A lone tryptophan sits among the prolines, arginines and aliphatic side chains of this site on a bacterial NifQ family protein.

Target sequence: MPGPVFSELLRSSRFPDDRRTIAFAGAIARALEAKRVPVVRGLSEERFQRLLRTCFPGVHLQNGTAGVPSGIDEFDDLLALLREHAATRDEANDWLAHCIASAAMGEMHLWQDMGLPGRALLSDLFFNYFPTLAAGNTGDMKWKKYLYRELCERAGIRVCRSPRCDDCPDRARCFGPEEAVADAA

The starting minibinder, with 67 residues in three helices: NLSKEEAEKIAKEMAKNLKELKKNAKTNMELYLVYVGMAKILQYKEGKISAEEMIEGYKEVLKELAK

Predicted starting complex, target first:
Amino acid sequence: MPGPVFSELLRSSRFPDDRRTIAFAGAIARALEAKRVPVVRGLSEERFQRLLRTCFPGVHLQNGTAGVPSGIDEFDDLLALLREHAATRDEANDWLAHCIASAAMGEMHLWQDMGLPGRALLSDLFFNYFPTLAAGNTGDMKWKKYLYRELCERAGIRVCRSPRCDDCPDRARCFGPEEAVADAA
Amino acid sequence: NLSKEEAEKIAKEMAKNLKELKKNAKTNMELYLVYVGMAKILQYKEGKISAEEMIEGYKEVLKELAK
Repeated sequence: MPGPVFSELLRSSRFPDDRRTIAFAGAIARALEAKRVPVVRGLSEERFQRLLRTCFPGVHLQNGTAGVPSGIDEFDDLLALLREHAATRDEANDWLAHCIASAAMGEMHLWQDMGLPGRALLSDLFFNYFPTLAAGNTGDMKWKKYLYRELCERAGIRVCRSPRCDDCPDRARCFGPEEAVADAA
Repeated sequence: NLSKEEAEKIAKEMAKNLKELKKNAKTNMELYLVYVGMAKILQYKEGKISAEEMIEGYKEVLKELAK
């Protein structure tokens, strides 16, 4: 069951028909538990405050500022990839892109680092809000692995060590089970 | 002890009920809890948890939804 910070955020939230709000609550709660600064990497304080006012009225938090290293990880490239595939140009989709890019720098499955209950909601987010990117995941790869593969292809780098996925020694890491819901249809 | 056939039938009934709860969710907490329930079913189908663990997780979800 959800932790107390996450529960408080969700109970304070607006827009029950916008699954992105659940993702924002997850990302914020994970960051607060880890005492990370900034709470959502890449957002200015002003943009973070708009997220709070829009989704979690009455919640008082600071994003904070920290020296954000440039070019040491894939954050900027991944954010650019997500923005290119955004279904809408609204600010909420950009908040979602920041949350996904931040969580992808983590060590666990993407849905875990986003504070989500499982792959099903993460897949709904990708198919609803980044549909052209999601459509490319035809092999149903784990989302983080898929995103990094797309970054390598965007850079012109072939990362597969085998021309056939059935023969690939990394197949289990690419196609291993995640907690996707069978009733996505 | 549940047979595999009984467990699969229960999982199908749970999935059907969770789909209806999803349509009727009025808060983000309710929607989140539906997805928690869906995750339990998938974990069972993938062999990560037992049928009994799936059912207990589902019962916890229903209990929280009743609050």

Every complex here is a computed model, so the binding outcomes are predictions, not measurements. Each trial makes substitutions in the template, the best binder so far.

## Trial 1

What does T27M/E46V do, in a loop and helix 2 respectively?

Result: Predicted affinity decreases sharply, and the template stays. T27 only grazes target P16, and E46 has no stable partner, yet the variant cannot be placed reliably on the target. These contacts do not explain the loss.

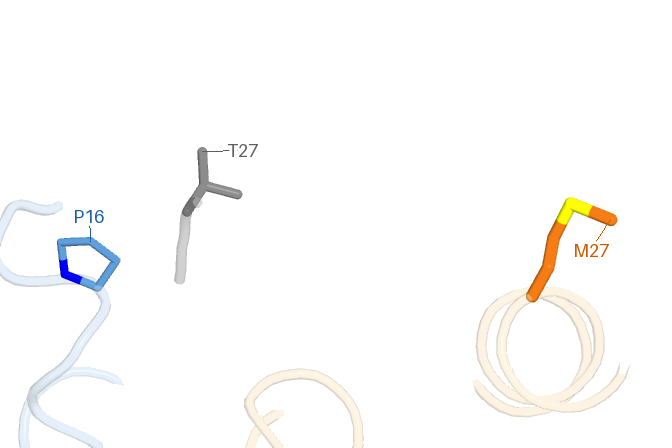
T27M near target P16, overlaid on the template's pose, with the old side chain gray, the new orange and the target blue. Here and below, any dashes link polar atoms that lie close in one sampled model; some don't hold up in repeat predictions, and the text doesn't count them.

## Trial 2

How does A39E, which adds a charge to helix 2, fare?

Result: It is predicted to strengthen binding and enters the template. Alanine barely reaches target P117 and G118. Glutamate rests against G118, hydrogen-bonds to the backbone of target R119 and forms a salt bridge with its side chain. Binder L42 and E46 also engage R119, and binder M38 meets target A120. Pairing with the arginine probably anchors this stretch of helix.

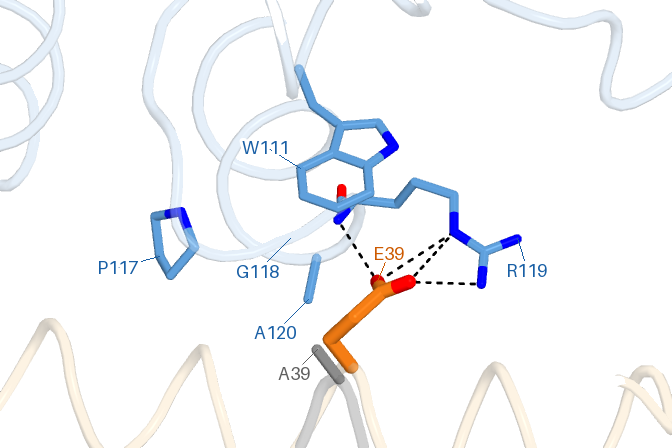
A39E with target W111, P117, G118, R119 and A120.

## Trial 3

What follows from the conservative pair K22R/Y35F, in helices 1 and 2?

Result: The variant is predicted to bind more weakly and is set aside. Arginine keeps lysine's salt bridge to target D124. Phenylalanine loses tyrosine's hydrogen bonds to target R19 and D124, and its packing against P117 and A120. The missing hydroxyl is a plausible cause, though it is not tested alone.

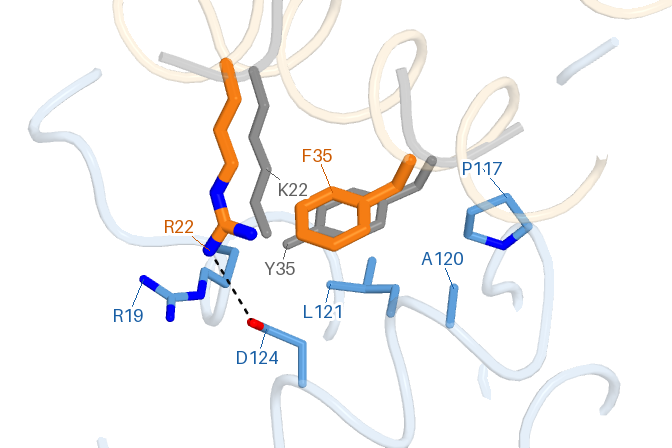
K22R/Y35F with target R19, P117, A120, L121 and D124.

## Trial 4

What about N28S/V36M, both in helix 2?

Result: Predicted affinity increases, making this the template. N28 hydrogen-bonds to target S13 and the R14 backbone; serine instead bonds to the P16 backbone and nestles against L10, P16 and I22. Where V36 skims target P117, the longer methionine reaches target M1. Either substitution could supply the gain.

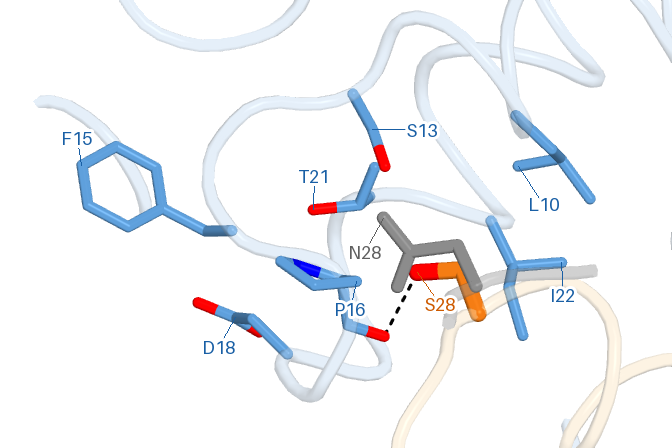
N28S with target L10, S13, P16 and I22.

## Trial 5

What happens when E39Y/E46N makes two helix 2 positions neutral?

Result: This is expected to be a far weaker binder, and the template stands. Tyrosine still lies against target W111 and G118, but both salt bridges to target R119 vanish, as does the hydrogen bond to its backbone. Binder K22 also loses target D124. Packing apparently cannot replace these charge pairs.

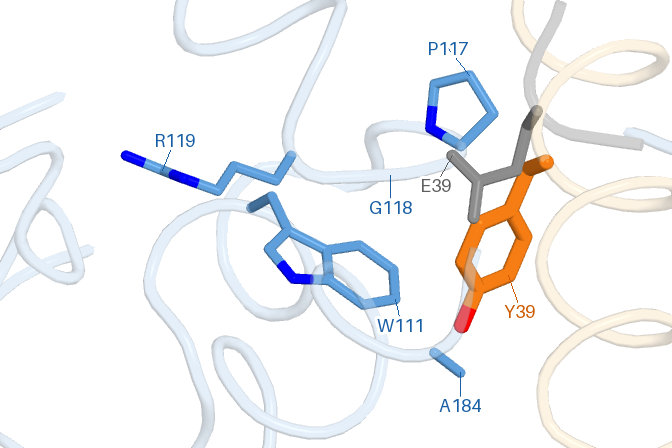
E39Y with target W111, P117, G118 and R119.

## Trial 6

How does K26S/Y35W/E60D, spanning a loop and helices 2 and 3, compare?

Result: It is expected to reduce affinity and is dropped. Tryptophan packs on target A120, L121 and D124 without tyrosine's hydrogen bonds. The shorter D60 no longer reaches target M1, while position 26 stays peripheral. Several losses may contribute, including binder K22's salt bridge.

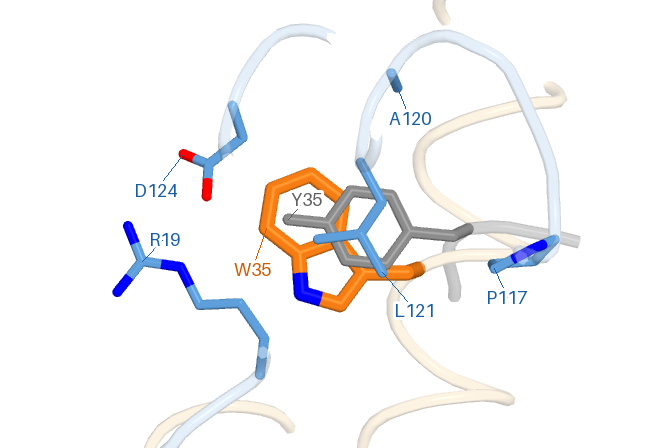
Y35W with target R19, P117, A120, L121 and D124.

## Trial 7

Suppose K26E/M29F/L31F reverses a loop charge and adds two rings to helix 2: what then?

Result: Predicted affinity decreases greatly, so the template stays. F29 trades methionine's contacts with target P2 and S7 for R11, keeping L10. F31 leans on target D17, which leucine only brushes, and E26 remains marginal. Binder Y35 loses its hold on target R19 and P117, suggesting that the rings shift the helix.

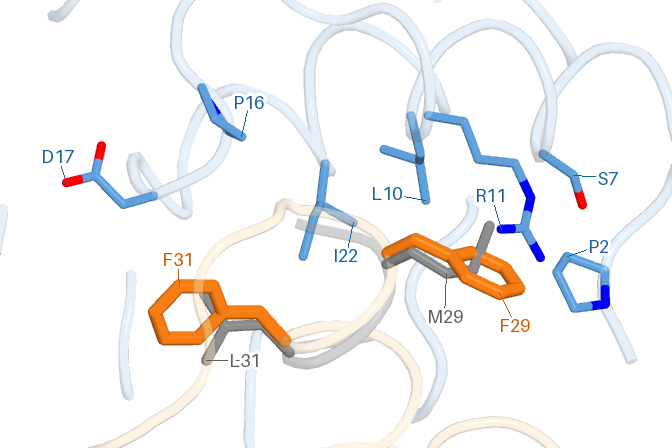
M29F/L31F with target P2, S7, L10, R11 and D17.

## Trial 8

What comes of Y35H/E46N/E60Q, across helices 2 and 3?

Result: The combination is predicted to weaken binding substantially and is discarded. Of tyrosine's partners, histidine retains only target L121. N46 gives up the salt bridge to target R119, while Q60 still touches target M1. The losses at 35 and 46 seem the likelier causes.

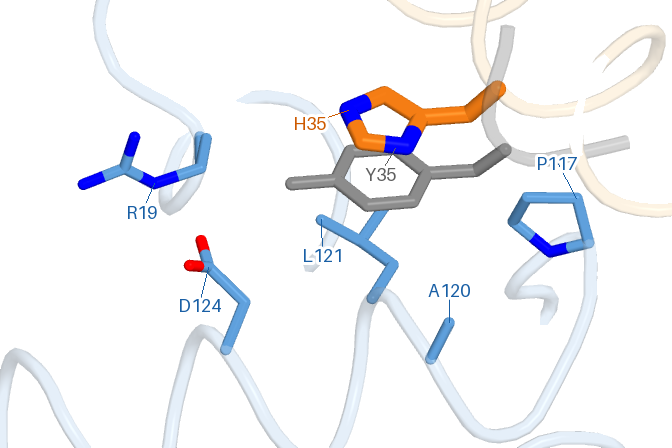
Y35H with target R19, P117, A120, L121 and D124.

## Trial 9

How does K48L, a hydrophobic substitution in a loop, perform?

Result: Predicted affinity is essentially unchanged, and the template keeps lysine. Neither side chain makes lasting contact with the target, which probably explains the indifference.

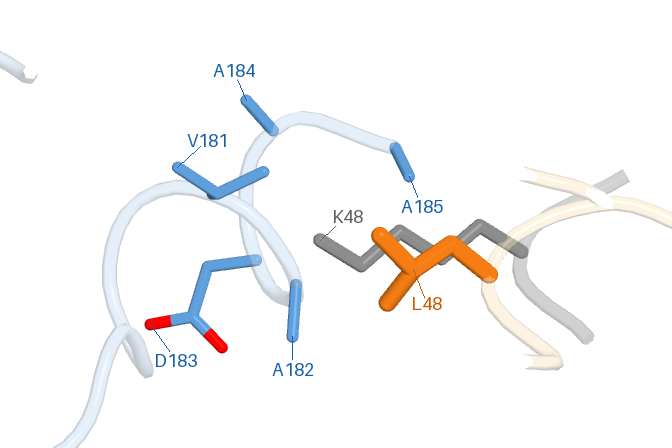
K48L with target residues V181 to A185.

## Trial 10

What does L33F/E46D/K48F bring to helix 2 and the following loop?

Result: The variant is predicted to bind more tightly and becomes the template. F33 extends leucine's contact with target M1 to P2, D46 preserves the salt bridge to target R119, and F48 finds no steady partner. Binder L31 gains target I22, while binder S28 releases P16. The ring's broader packing may help, but no substitution is isolated.

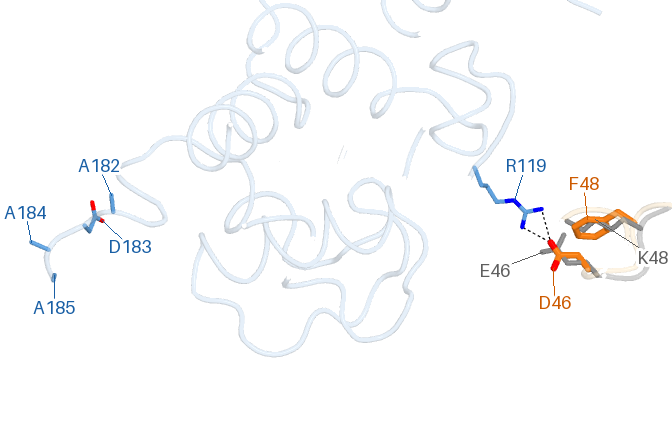
E46D/K48F with target R119 and A182 to A185.

## Trial 11

What does E39Y do on its own in helix 2?

Result: It is expected to reduce affinity severely, so E39 stays. Glutamate grips both the backbone and the charged end of target R119; with tyrosine, no dependable binding arrangement emerges. This single substitution suggests that a bulky neutral ring cannot stand in for the carboxylate.

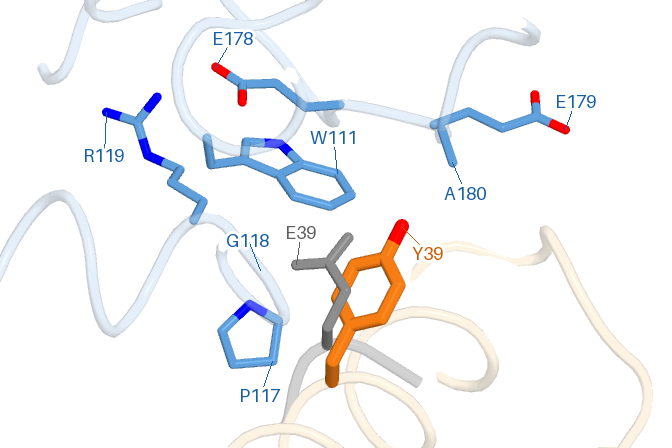
E39Y with target W111, P117, G118 and R119.

## Trial 12

How does K22N/Y32T, with smaller side chains in helices 1 and 2, turn out?

Result: It is predicted to bind about as tightly, and the template is unchanged. N22 exchanges the salt bridge to target D124 for a hydrogen bond to target R19. T32 keeps target F6 and P117 but loses P2, L10 and I22. New packing by binder S28 and M36 may compensate.

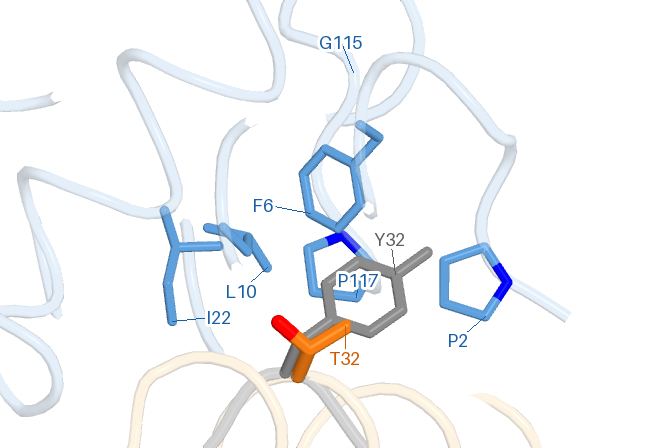
Y32T with target P2, F6, L10, I22 and P117.

## Trial 13

What is the effect of L31F/Y32D/E39L, all along helix 2?

Result: Predicted affinity decreases steeply, and none is kept. In the template, L31 lies against target D18, R19 and I22, Y32 covers a hydrophobic patch, and E39 pairs with target R119. The variant has no trustworthy placement. Putting a charge on that patch while removing one beside R119 could be doubly costly.

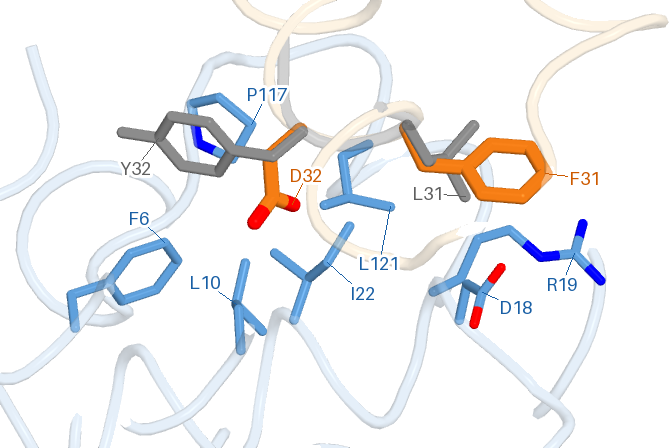
L31F/Y32D overlaid on the template's pose, with target F6, L10, R19, I22 and P117.

## Trial 14

Where does Y32P/F33L, at adjacent helix 2 positions, lead?

Result: It is expected to be a weaker binder, and the template holds. Proline keeps target F6, L10 and I22 but loses P2 and P117, while L33 loses target M1. Proline may also distort the helix, since it lacks a backbone amide hydrogen.

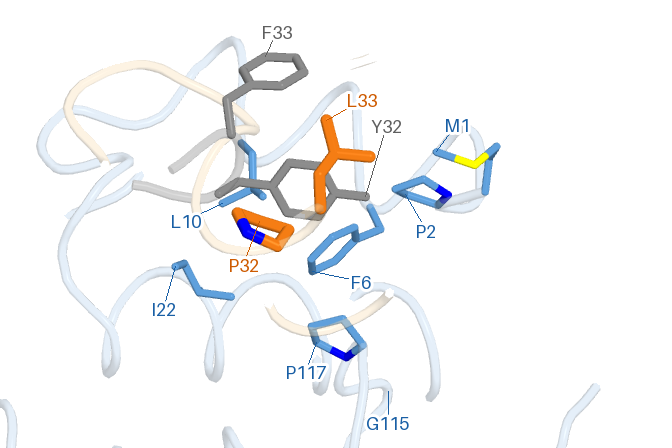
Y32P/F33L with target M1, P2, F6, L10, I22 and P117.

## Trial 15

How does Y35F/L42F/E64D, in helices 2 and 3, fare?

Result: It is predicted to bind far more weakly and is not adopted. F35 still packs against target P117, A120 and L121, but loses D124 and the hydrogen bond to it. F42 touches target A120 as well as R119, and the shorter D64 almost loses target M1. The hydroxyl is again a suspect, though not the only one.

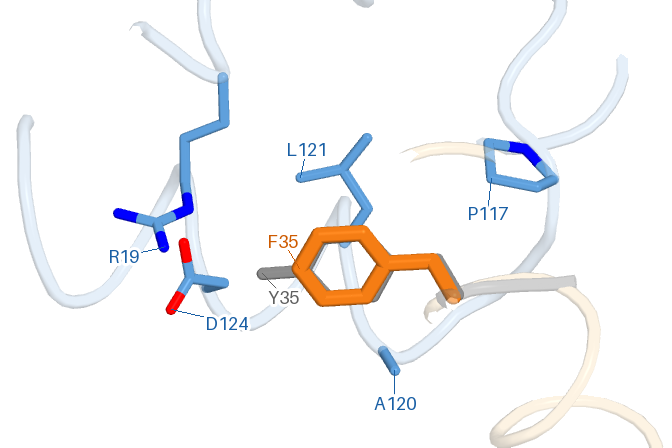
Y35F with target R19, P117, A120, L121 and D124.

## What the target wants

The best design comes from trial 10. It carries N28S/L33F/V36M/A39E/E46D/K48F and is predicted to bind far more tightly than the start, with a confidently modelled interface.

Its sequence: NLSKEEAEKIAKEMAKNLKELKKNAKTSMELYFVYMGMEKILQYKDGFISAEEMIEGYKEVLKELAK

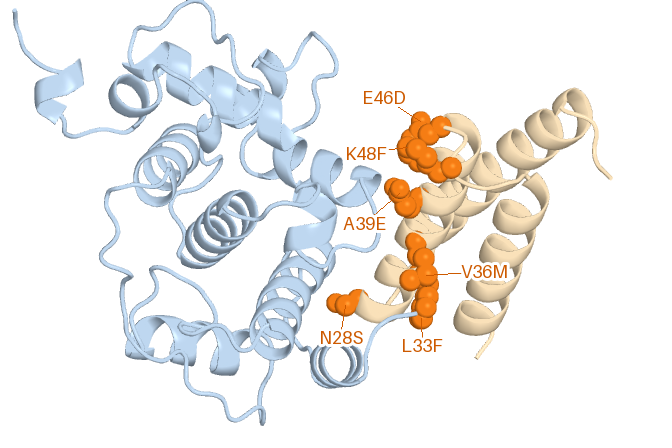
The final complex, with the target pale blue, the binder pale orange and side chains changed from the start as orange spheres.

The predictions favor an interface carried by binder helix 2, with acidic side chains around target R119: glutamate at 39, the best-supported choice, and aspartate or glutamate at 46. They favor tyrosine at 35, which packs on target P117, A120 and L121 while hydrogen-bonding to D124. Every variant replacing it fares worse, although each carries other substitutions.

Toward the target's N-terminal region, the favored design offers a small serine at 28 and nonpolar surface from M29, L31, Y32, F33 and M36. Position 32 also accepts threonine, at least alongside K22N. The predictions argue against removing the charge at 39 and, less certainly, against asparagine at 46, aspartate or proline at 32, and phenylalanine at 29 or 31.